Side-chain swaps in an antibody Fv designed against a bacterial HicB-like antitoxin

The starting design was an antibody Fv modelled against a bacterial HicB-like antitoxin domain-containing protein, with its heavy chain mainly along a helix and its light chain across neighbouring strands and loops. All structures and binding effects described here were computational predictions, not measurements. Numbering runs sequentially along each chain.

Target: MEQGQIAFTAVYLKSESGYIGFVEELPGVNSSGRTLEEARATLQKLAAVVFDEERRESEELIAGKEVVRESFRVPIPRG

Starting design: VH: EVQLQQSGAELVRPGALVKLSCKASGFNYGIDLMHWVKQRPEQGLEWIGWILFSIDLDIYDPRFRGKASITADTSSNTAYLQLSSLTSEDAAVYYCATQHLSLRKFGEYWGQGTTLTVSA VL: DIQMTQSPSSLFASLGGKVTITCKASQDIRNQLAWFQHKPGKGPRLLIHYASTLGPGIPSRFSGSGSGRDYSFSISNLEPEDIATYYCLQSFGYYTFGGGTKLEIK

Modelled complex:
Amino acid sequence: MEQGQIAFTAVYLKSESGYIGFVEELPGVNSSGRTLEEARATLQKLAAVVFDEERRESEELIAGKEVVRESFRVPIPRG
Amino acid sequence: EVQLQQSGAELVRPGALVKLSCKASGFNYGIDLMHWVKQRPEQGLEWIGWILFSIDLDIYDPRFRGKASITADTSSNTAYLQLSSLTSEDAAVYYCATQHLSLRKFGEYWGQGTTLTVSA
Amino acid sequence: DIQMTQSPSSLFASLGGKVTITCKASQDIRNQLAWFQHKPGKGPRLLIHYASTLGPGIPSRFSGSGSGRDYSFSISNLEPEDIATYYCLQSFGYYTFGGGTKLEIK
């Protein structure tokens, strides 16, 4: 059976100078571009760098420590 | 400890080109975003653009496209601001500033500023 | 594109007092707003980010609030070292500073 996931939603607002891209669910992950394509590409690149940075910071926190790692999934209620 | 060291004051002629520098030290994993900001006394602060060191991506305020070019040398942790076709409107103090890629912390560290004077 | 209207442009206040500065955005900026202190001869200093979060090492007498288009910044228990110009900055669509507020303290 498929498991529910938290999905992120990219939104692109048209402006006079182009587009503003943002992730509805993640405050502060946003981009600007002259075209939709530029705003999308920049948003994707920034989001990827942010996630990689968070992973690196986590690895630094636990470096040399005994830890337990696991995969887990969070079911999303369907009302 | 993070420090941003900007290049010294510049005196240039109208029509010329200038390249200002900002060297970062104290970073463990390289530079995230480096911003450039212009300050004229009666105009306050104006954002010029940023560069993301890791993938050499630069973004500009539309008003500075064609005027400003931001580049980086990742081997020396140095960002550069190049200004072309200088006029009296470009005379200002220019600051560099960092942003963590959390995107919630623009301006955690700033350089001291570089004064650019444009004279006939 | 996104304009920031900062008020007032200047203030006089007494030591130990409280001041409030406001910024209004031309559209919703999703709390992508920071406040800076700027003194002559130095780079700006980050006070508040993400509308209300104190920057590193910033005393709690500085505070920020607001959402959407309307944001406020306050300094309580004013000290002589608070003499400076203060700026808001939005970072939702490009980056736009407010016009600044010059604070003088007697």

Heavy-chain Trp50, Ile55 and Leu101 lay against the target helix from Thr42 to Val49. Light-chain Phe92 covered target Leu13, Ile20 and Phe22, while the backbones of light-chain Ser91 and Tyr94 hydrogen-bonded to target Asn30 and Ser32. Each variant was compared with the parent sequence, the best design up to that point.

The first variant changed heavy-chain Asp32 to Tyr and Lys105 to Arg, and light-chain Gln32 to Asn. Asp32 had sat near the like-charged target Glu53, Lys105 had no steady contact, and Gln32 had grazed target Pro27, Gly28 and Asn30. This set was predicted to outperform the start and became the parent sequence. Light-chain Asn32 hydrogen-bonded to target Asn30, while neither new heavy-chain residue made steady contact. Relief of charge repulsion and the better-placed amide may both have helped.

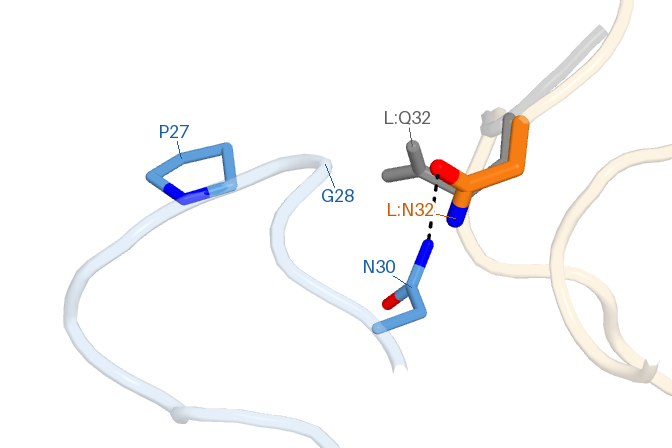
Light-chain Gln32 to Asn near target Pro27, Gly28 and Asn30, with the old side chain gray, the new one orange and the target blue. Throughout, dashed lines are the polar contacts of just the one model drawn; the description keeps to bonds found in a majority of the models.

Next came heavy-chain Ser102 to Thr with light-chain Phe92 to Pro and Tyr94 to Gly. Ser102 had brushed the target helix, whereas the two aromatics had rested on the strands. The prediction was a large reduction in binding, and no reliable pose emerged. Removing both rings probably stripped away much of the light chain's contact surface.

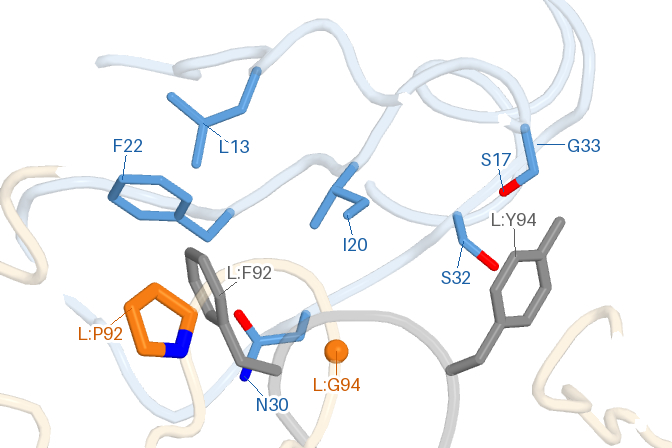
Light-chain Phe92 to Pro and Tyr94 to Gly near target Leu13, Ile20, Phe22 and Ser32.

Heavy-chain Ile55 to Ser and Ser102 to Arg were combined with light-chain Gly93 to Leu and Tyr94 to Phe. Ile55 had leaned on target Lys45, Ser102 had brushed the helix, and Gly93 and Tyr94 had lain by target Ser32. These swaps greatly weakened predicted binding. The model could not place the binder confidently, so lost helix contact or crowding at light-chain position 93 remained conjectures.

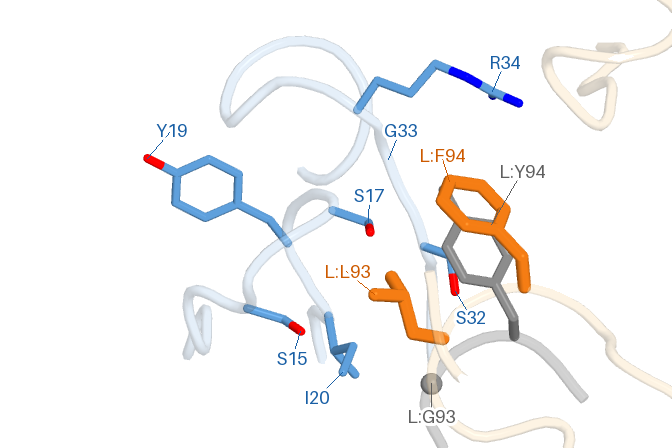
Light-chain Tyr94 to Phe and Gly93 to Leu near target Ser17, Ile20 and Ser32.

Another variant carried heavy-chain Ile31 to Val with light-chain Asn32 to Thr and Phe92 to Leu. The old residues had touched target Glu53, Asn30 and the hydrophobic strand patch, respectively. It underperformed the parent sequence in the prediction. Val31 and Thr32 made only glancing contact, and Leu92 retained just target Phe22, suggesting that the smaller side chains fell short of their partners.

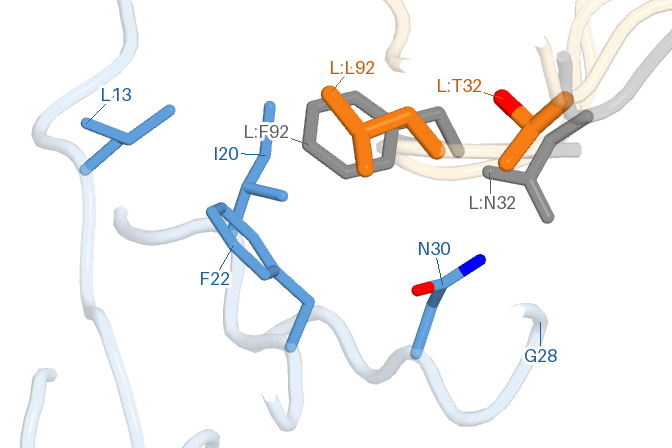
Light-chain Phe92 to Leu and Asn32 to Thr near target Leu13, Ile20, Phe22 and Asn30.

Heavy-chain Leu57 to Ser and Ile59 to Ser were examined with light-chain Gly93 to Val. Leu57 had rested on target Lys45, Ile59 had skimmed target Thr42, and Gly93 had skimmed target Ile20 and Ser32. Predicted binding fell sharply, with no dependable pose. The serines offered little nonpolar surface to the helix, and a branched residue may have strained the light-chain loop.

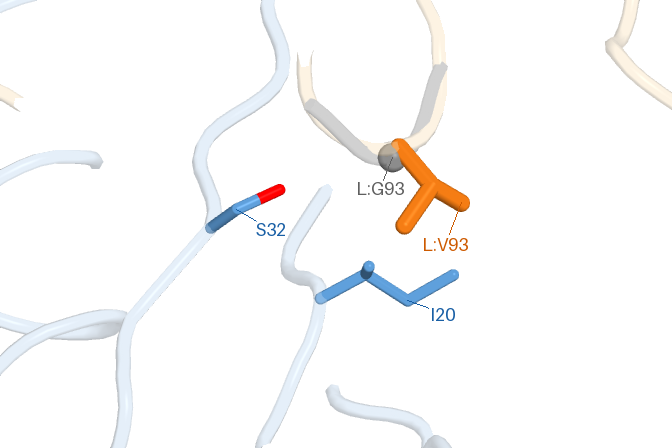
Light-chain Gly93 to Val near target Ile20 and Ser32.

The following set was heavy-chain Leu52 to Ile and Arg104 to His, with light-chain Ser91 to Asn and Tyr94 to Phe. Leu52 and Ser91 had been marginal contacts, Arg104 had lain on target Pro27 and Gly28, and Tyr94 on target Ser32. Its computed effect was to weaken binding. His104 kept only Gly28, and heavy-chain Leu101 left target Leu46. These losses perhaps outweighed the wider contact of Phe94, which preserved the backbone hydrogen bond to Ser32.

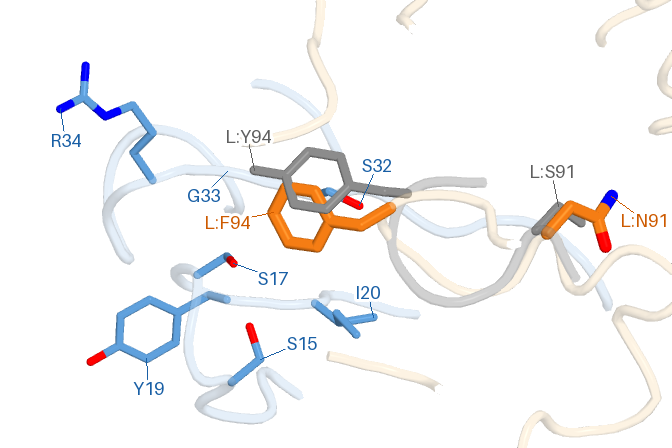
Light-chain Tyr94 to Phe and Ser91 to Asn, shown with target Ser17, Ile20, Ser32 and Gly33.

Heavy-chain Tyr29 to Ser, Ile31 to Val and Ser102 to Asn were joined by light-chain Ser91 to Thr. Tyr29 had no steady contact, Ile31 had rested on target Glu53, and the serines had barely reached the target. The variant was predicted to outperform the parent sequence and replaced it. Asn102 lay against target Glu53 and hydrogen-bonded to Glu57, Val31 reached target Val49, and the Thr91 backbone bonded to target Asn30. An amide donor plausibly suited the acidic helix, although no swap was isolated.

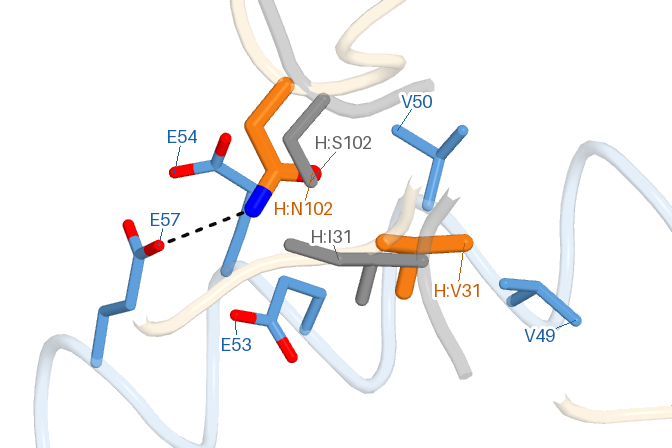
Heavy-chain Ser102 to Asn and Ile31 to Val near target Val49, Glu53 and Glu57.

Heavy-chain Ser29 to Lys, Gly30 to Arg and Arg104 to Lys followed. The first two positions had grazed target Glu53, and Arg104 had hydrogen-bonded to the target Pro27 backbone. Predicted binding was essentially unchanged, and the parent sequence stayed. Arg30 formed a salt bridge with Glu53 but also approached target Arg56, while Lys104 lost the hydrogen bond. Gains and costs may have cancelled.

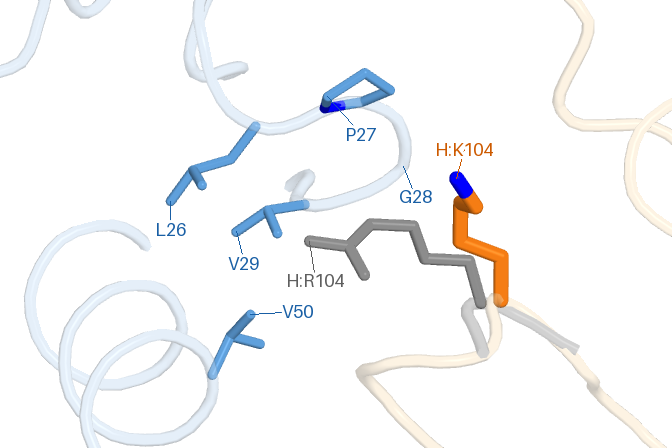
Heavy-chain Arg104 to Lys near target Pro27 and Gly28.

A light-chain variant combined Arg30 to Phe, Asn32 to Tyr, Thr91 to Asp and Phe92 to His. Arg30 and Phe92 had shared target Phe22, and the other two had hydrogen-bonded to target Asn30. The swaps severely weakened predicted binding and left no trustworthy pose. They probably disturbed the hydrophobic patch and its polar neighbour together.

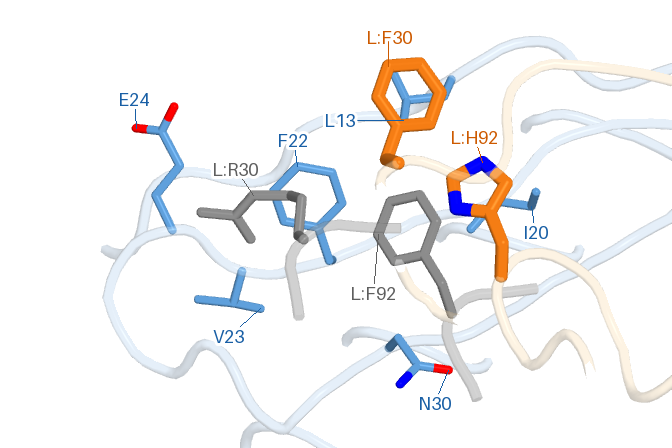
Light-chain Phe92 to His and Arg30 to Phe near target Leu13, Ile20 and Phe22.

Heavy-chain Ser29 to Glu and Ser54 to Tyr were paired with light-chain Gly93 to Ile. Ser29 had brushed target Glu53, Ser54 had no steady partner, and Gly93 had skimmed target Ile20 and Ser32. The variant was predicted to fall far below the parent sequence, and its placement was uncertain. Acid facing acid, or bulk at light-chain position 93, could have been responsible.

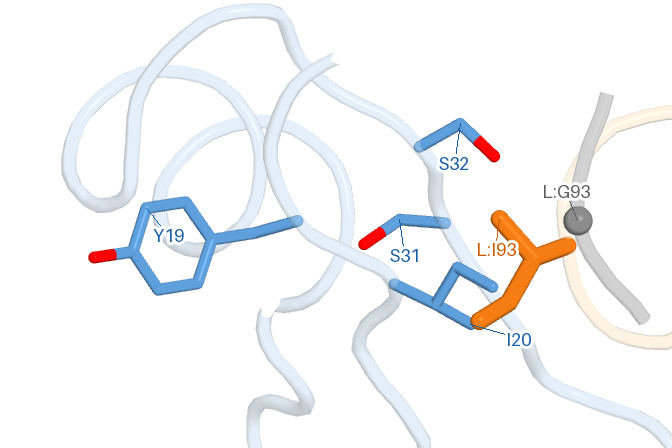
Light-chain Gly93 to Ile near target Ile20, Ser31 and Ser32, with the variant laid onto the earlier pose.

Heavy-chain Gly30 to Arg, Phe53 to Pro and His100 to Ile were examined next. Of the old residues, only Gly30 had touched the target, lightly, at Glu53. The prediction showed no appreciable change in binding, so the parent sequence was kept. None of the new side chains held a steady contact, consistent with that result.

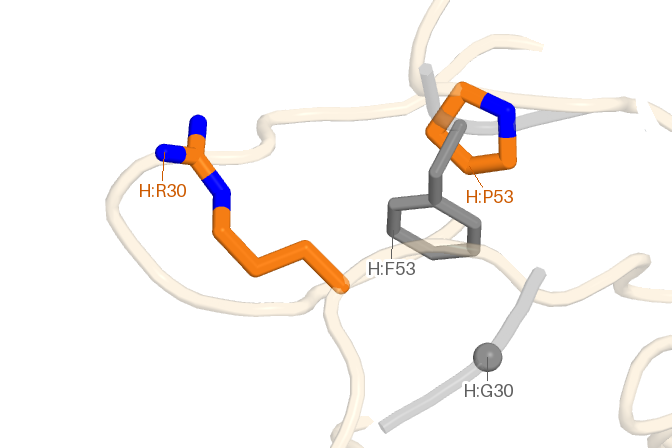
Heavy-chain Gly30 to Arg and Phe53 to Pro, with the old binder laid onto the new pose and no target residue close enough to draw.

Heavy-chain Gly30 to Arg and Phe53 to Pro were then combined with heavy-chain Phe106 to Tyr, at another position without steady contact. The computed effect was stronger binding, and this variant became the parent sequence. Arg30 formed a salt bridge with target Asp52, though still near Arg56. Heavy-chain His100 bonded to target Glu53, and heavy-chain Arg104 and Arg105 now paired with the helix glutamates. Pro53 and Tyr106 stayed out of contact, so any contribution from them was presumably indirect, and retaining His100 may also have mattered.

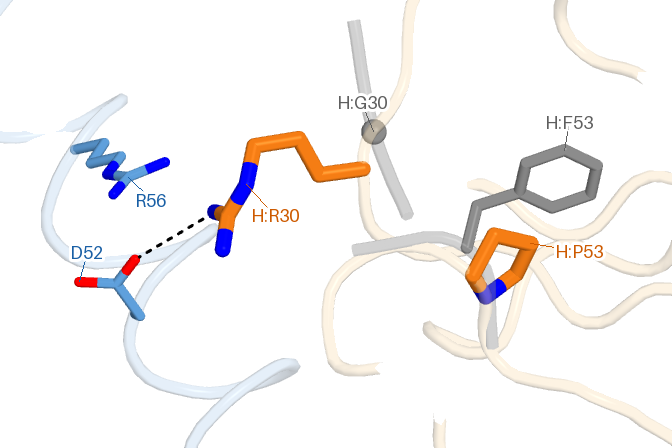
Heavy-chain Gly30 to Arg and Phe53 to Pro, shown with target Asp52 and Arg56 and the old binder laid onto the new pose.

Heavy-chain Arg104 to Lys and Arg105 to Ile came with light-chain Tyr50 to Lys. Arg104 had formed a salt bridge with target Glu54, and Arg105 with Glu53 and Glu57, while Tyr50 had grazed target Pro27 and Gly28. The set greatly underperformed the parent sequence in the prediction. Lys104 lay at Pro27 and Gly28 instead, and Ile105 and Lys50 had no steady partner. Losing the salt bridges was the likeliest cause.

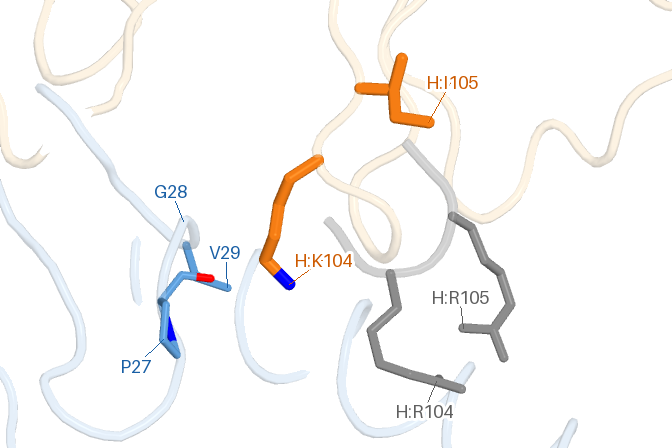
Heavy-chain Arg104 to Lys and Arg105 to Ile, shown with target Pro27, Gly28 and Val29 and the old binder laid onto the new pose.

Heavy-chain Leu57 to Asp was examined with light-chain Asn32 to Thr and Tyr50 to Gln. The old residues had lain on target Lys45, bonded to target Asn30 and brushed the Pro27 loop, respectively. Predicted binding was reduced. Asp57 formed no salt bridge with Lys45, Thr32 lost the hydrogen bond, and Gln50 scarcely reached the target. The lysine may have served better as a nonpolar surface than as a charge partner.

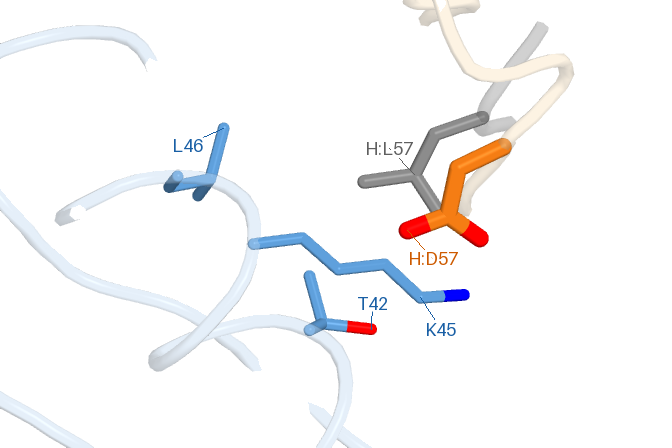
Heavy-chain Leu57 to Asp near target Thr42, Lys45 and Leu46.

Another variant changed heavy-chain Leu101 to Phe and Asn102 to Lys, and light-chain Tyr94 to Phe. Leu101 had covered target Leu46 and Val50, Asn102 had bonded to target Glu53 and Glu54, and the Tyr94 backbone to target Ser32. The expected effect was weaker binding. Lys102 gained salt bridges with Glu54 and Glu57, but Phe101 lay against glutamates and Phe94 lost the backbone bond. Added charge pairing apparently could not offset the lost hydrophobic fit and hydrogen bonds.

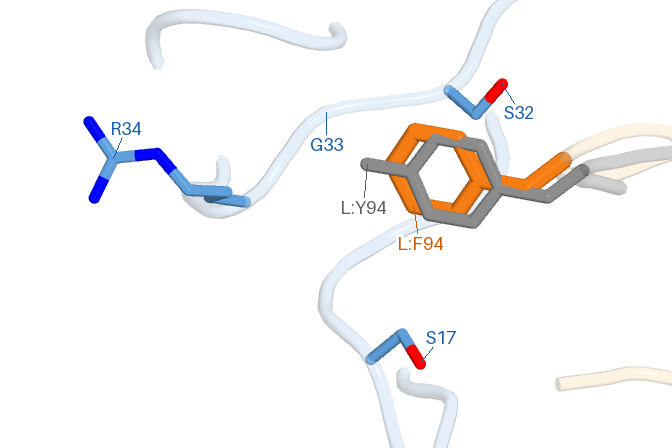
Light-chain Tyr94 to Phe near target Ser17, Ser32 and Gly33.

Heavy-chain Leu57 to Phe was combined with light-chain Asn32 to Ile and Gly93 to Pro. The old residues had contacted target Lys45, Asn30 and, faintly, Ile20 and Ser32. The variant was predicted to bind far less well than the parent sequence. Phe57 shifted to target Thr42, Ile32 could not supply the side-chain hydrogen bond, and Pro93 pressed against the strands. Proline's rigidity may have distorted the loop despite its added contact.

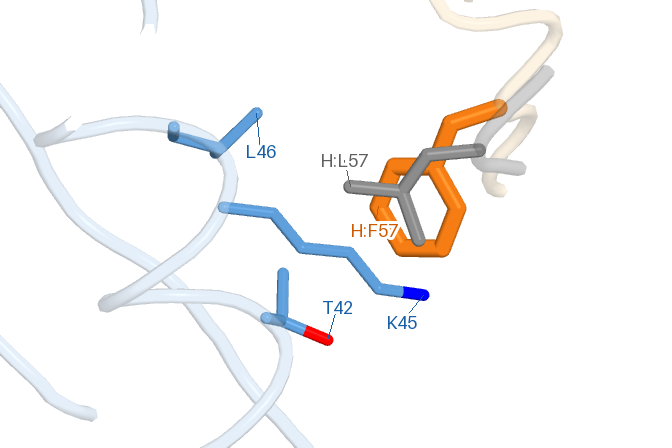
Heavy-chain Leu57 to Phe near target Thr42, Lys45 and Leu46.

Heavy-chain Arg104 to Lys was also examined with light-chain Phe92 to Tyr and Tyr94 to Asp. Arg104 had paired with target Glu54, Phe92 had covered the strand patch, and Tyr94 had lain on target Ser17 and Ser32. Predicted binding dropped steeply. Lys104 lost the salt bridge, Tyr92 kept only target Phe22, and Asp94 barely made contact. Both chains seemed to loosen, with the Tyr92 hydroxyl perhaps ill suited to a hydrophobic site.

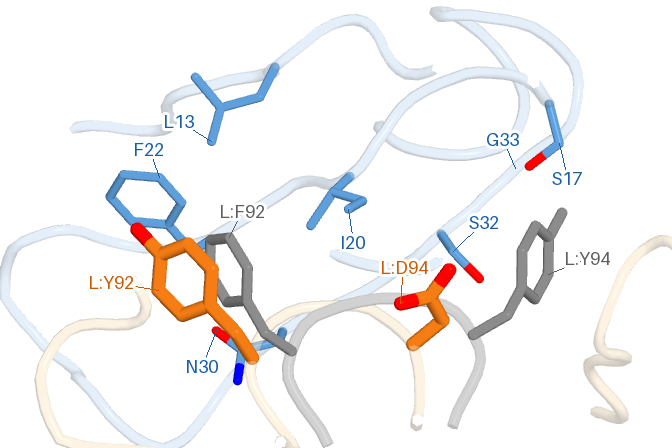
Light-chain Phe92 to Tyr and Tyr94 to Asp near target Ile20, Phe22 and Ser32.

The best design overall was the variant that introduced heavy-chain Arg30, Pro53 and Tyr106. It also inherited heavy-chain Ser29, Val31, Tyr32, Asn102 and Arg105, and light-chain Asn32 and Thr91. It was predicted to bind far better than the start, with moderate confidence in its modelled interface.

Final design: VH: EVQLQQSGAELVRPGALVKLSCKASGFNSRVYLMHWVKQRPEQGLEWIGWILPSIDLDIYDPRFRGKASITADTSSNTAYLQLSSLTSEDAAVYYCATQHLNLRRYGEYWGQGTTLTVSA VL: DIQMTQSPSSLFASLGGKVTITCKASQDIRNNLAWFQHKPGKGPRLLIHYASTLGPGIPSRFSGSGSGRDYSFSISNLEPEDIATYYCLQTFGYYTFGGGTKLEIK

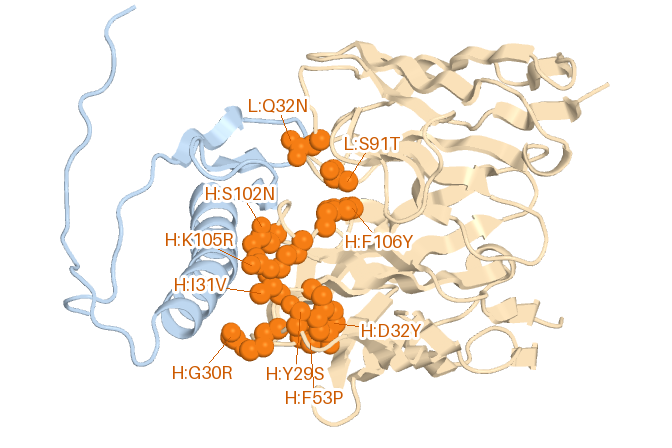
The final complex, with the target pale blue, the binder pale orange and side chains differing from the start as orange spheres.

Along the target helix, the predictions favored aliphatic side chains at heavy-chain positions 31, 55, 57, 59 and 101, covering target Thr42 to Val50. For the acidic stretch from Asp52 to Glu57, they favored hydrogen-bond donors and positive charge, supplied by heavy-chain Arg30, His100, Asn102, Arg104 and Arg105. On the strands, they favored light-chain Phe92 over target Leu13, Ile20 and Phe22, light-chain Asn32 beside target Asn30, and light-chain Gly93 and Tyr94 by target Ser32.

Because swaps always came in groups, the cautions were inferences. The predictions argued against replacing light-chain Phe92, putting any larger residue at light-chain Gly93, making the helix-facing hydrophobic residues polar, placing acids near the target's glutamates, or exchanging heavy-chain arginines once they had found their salt bridges.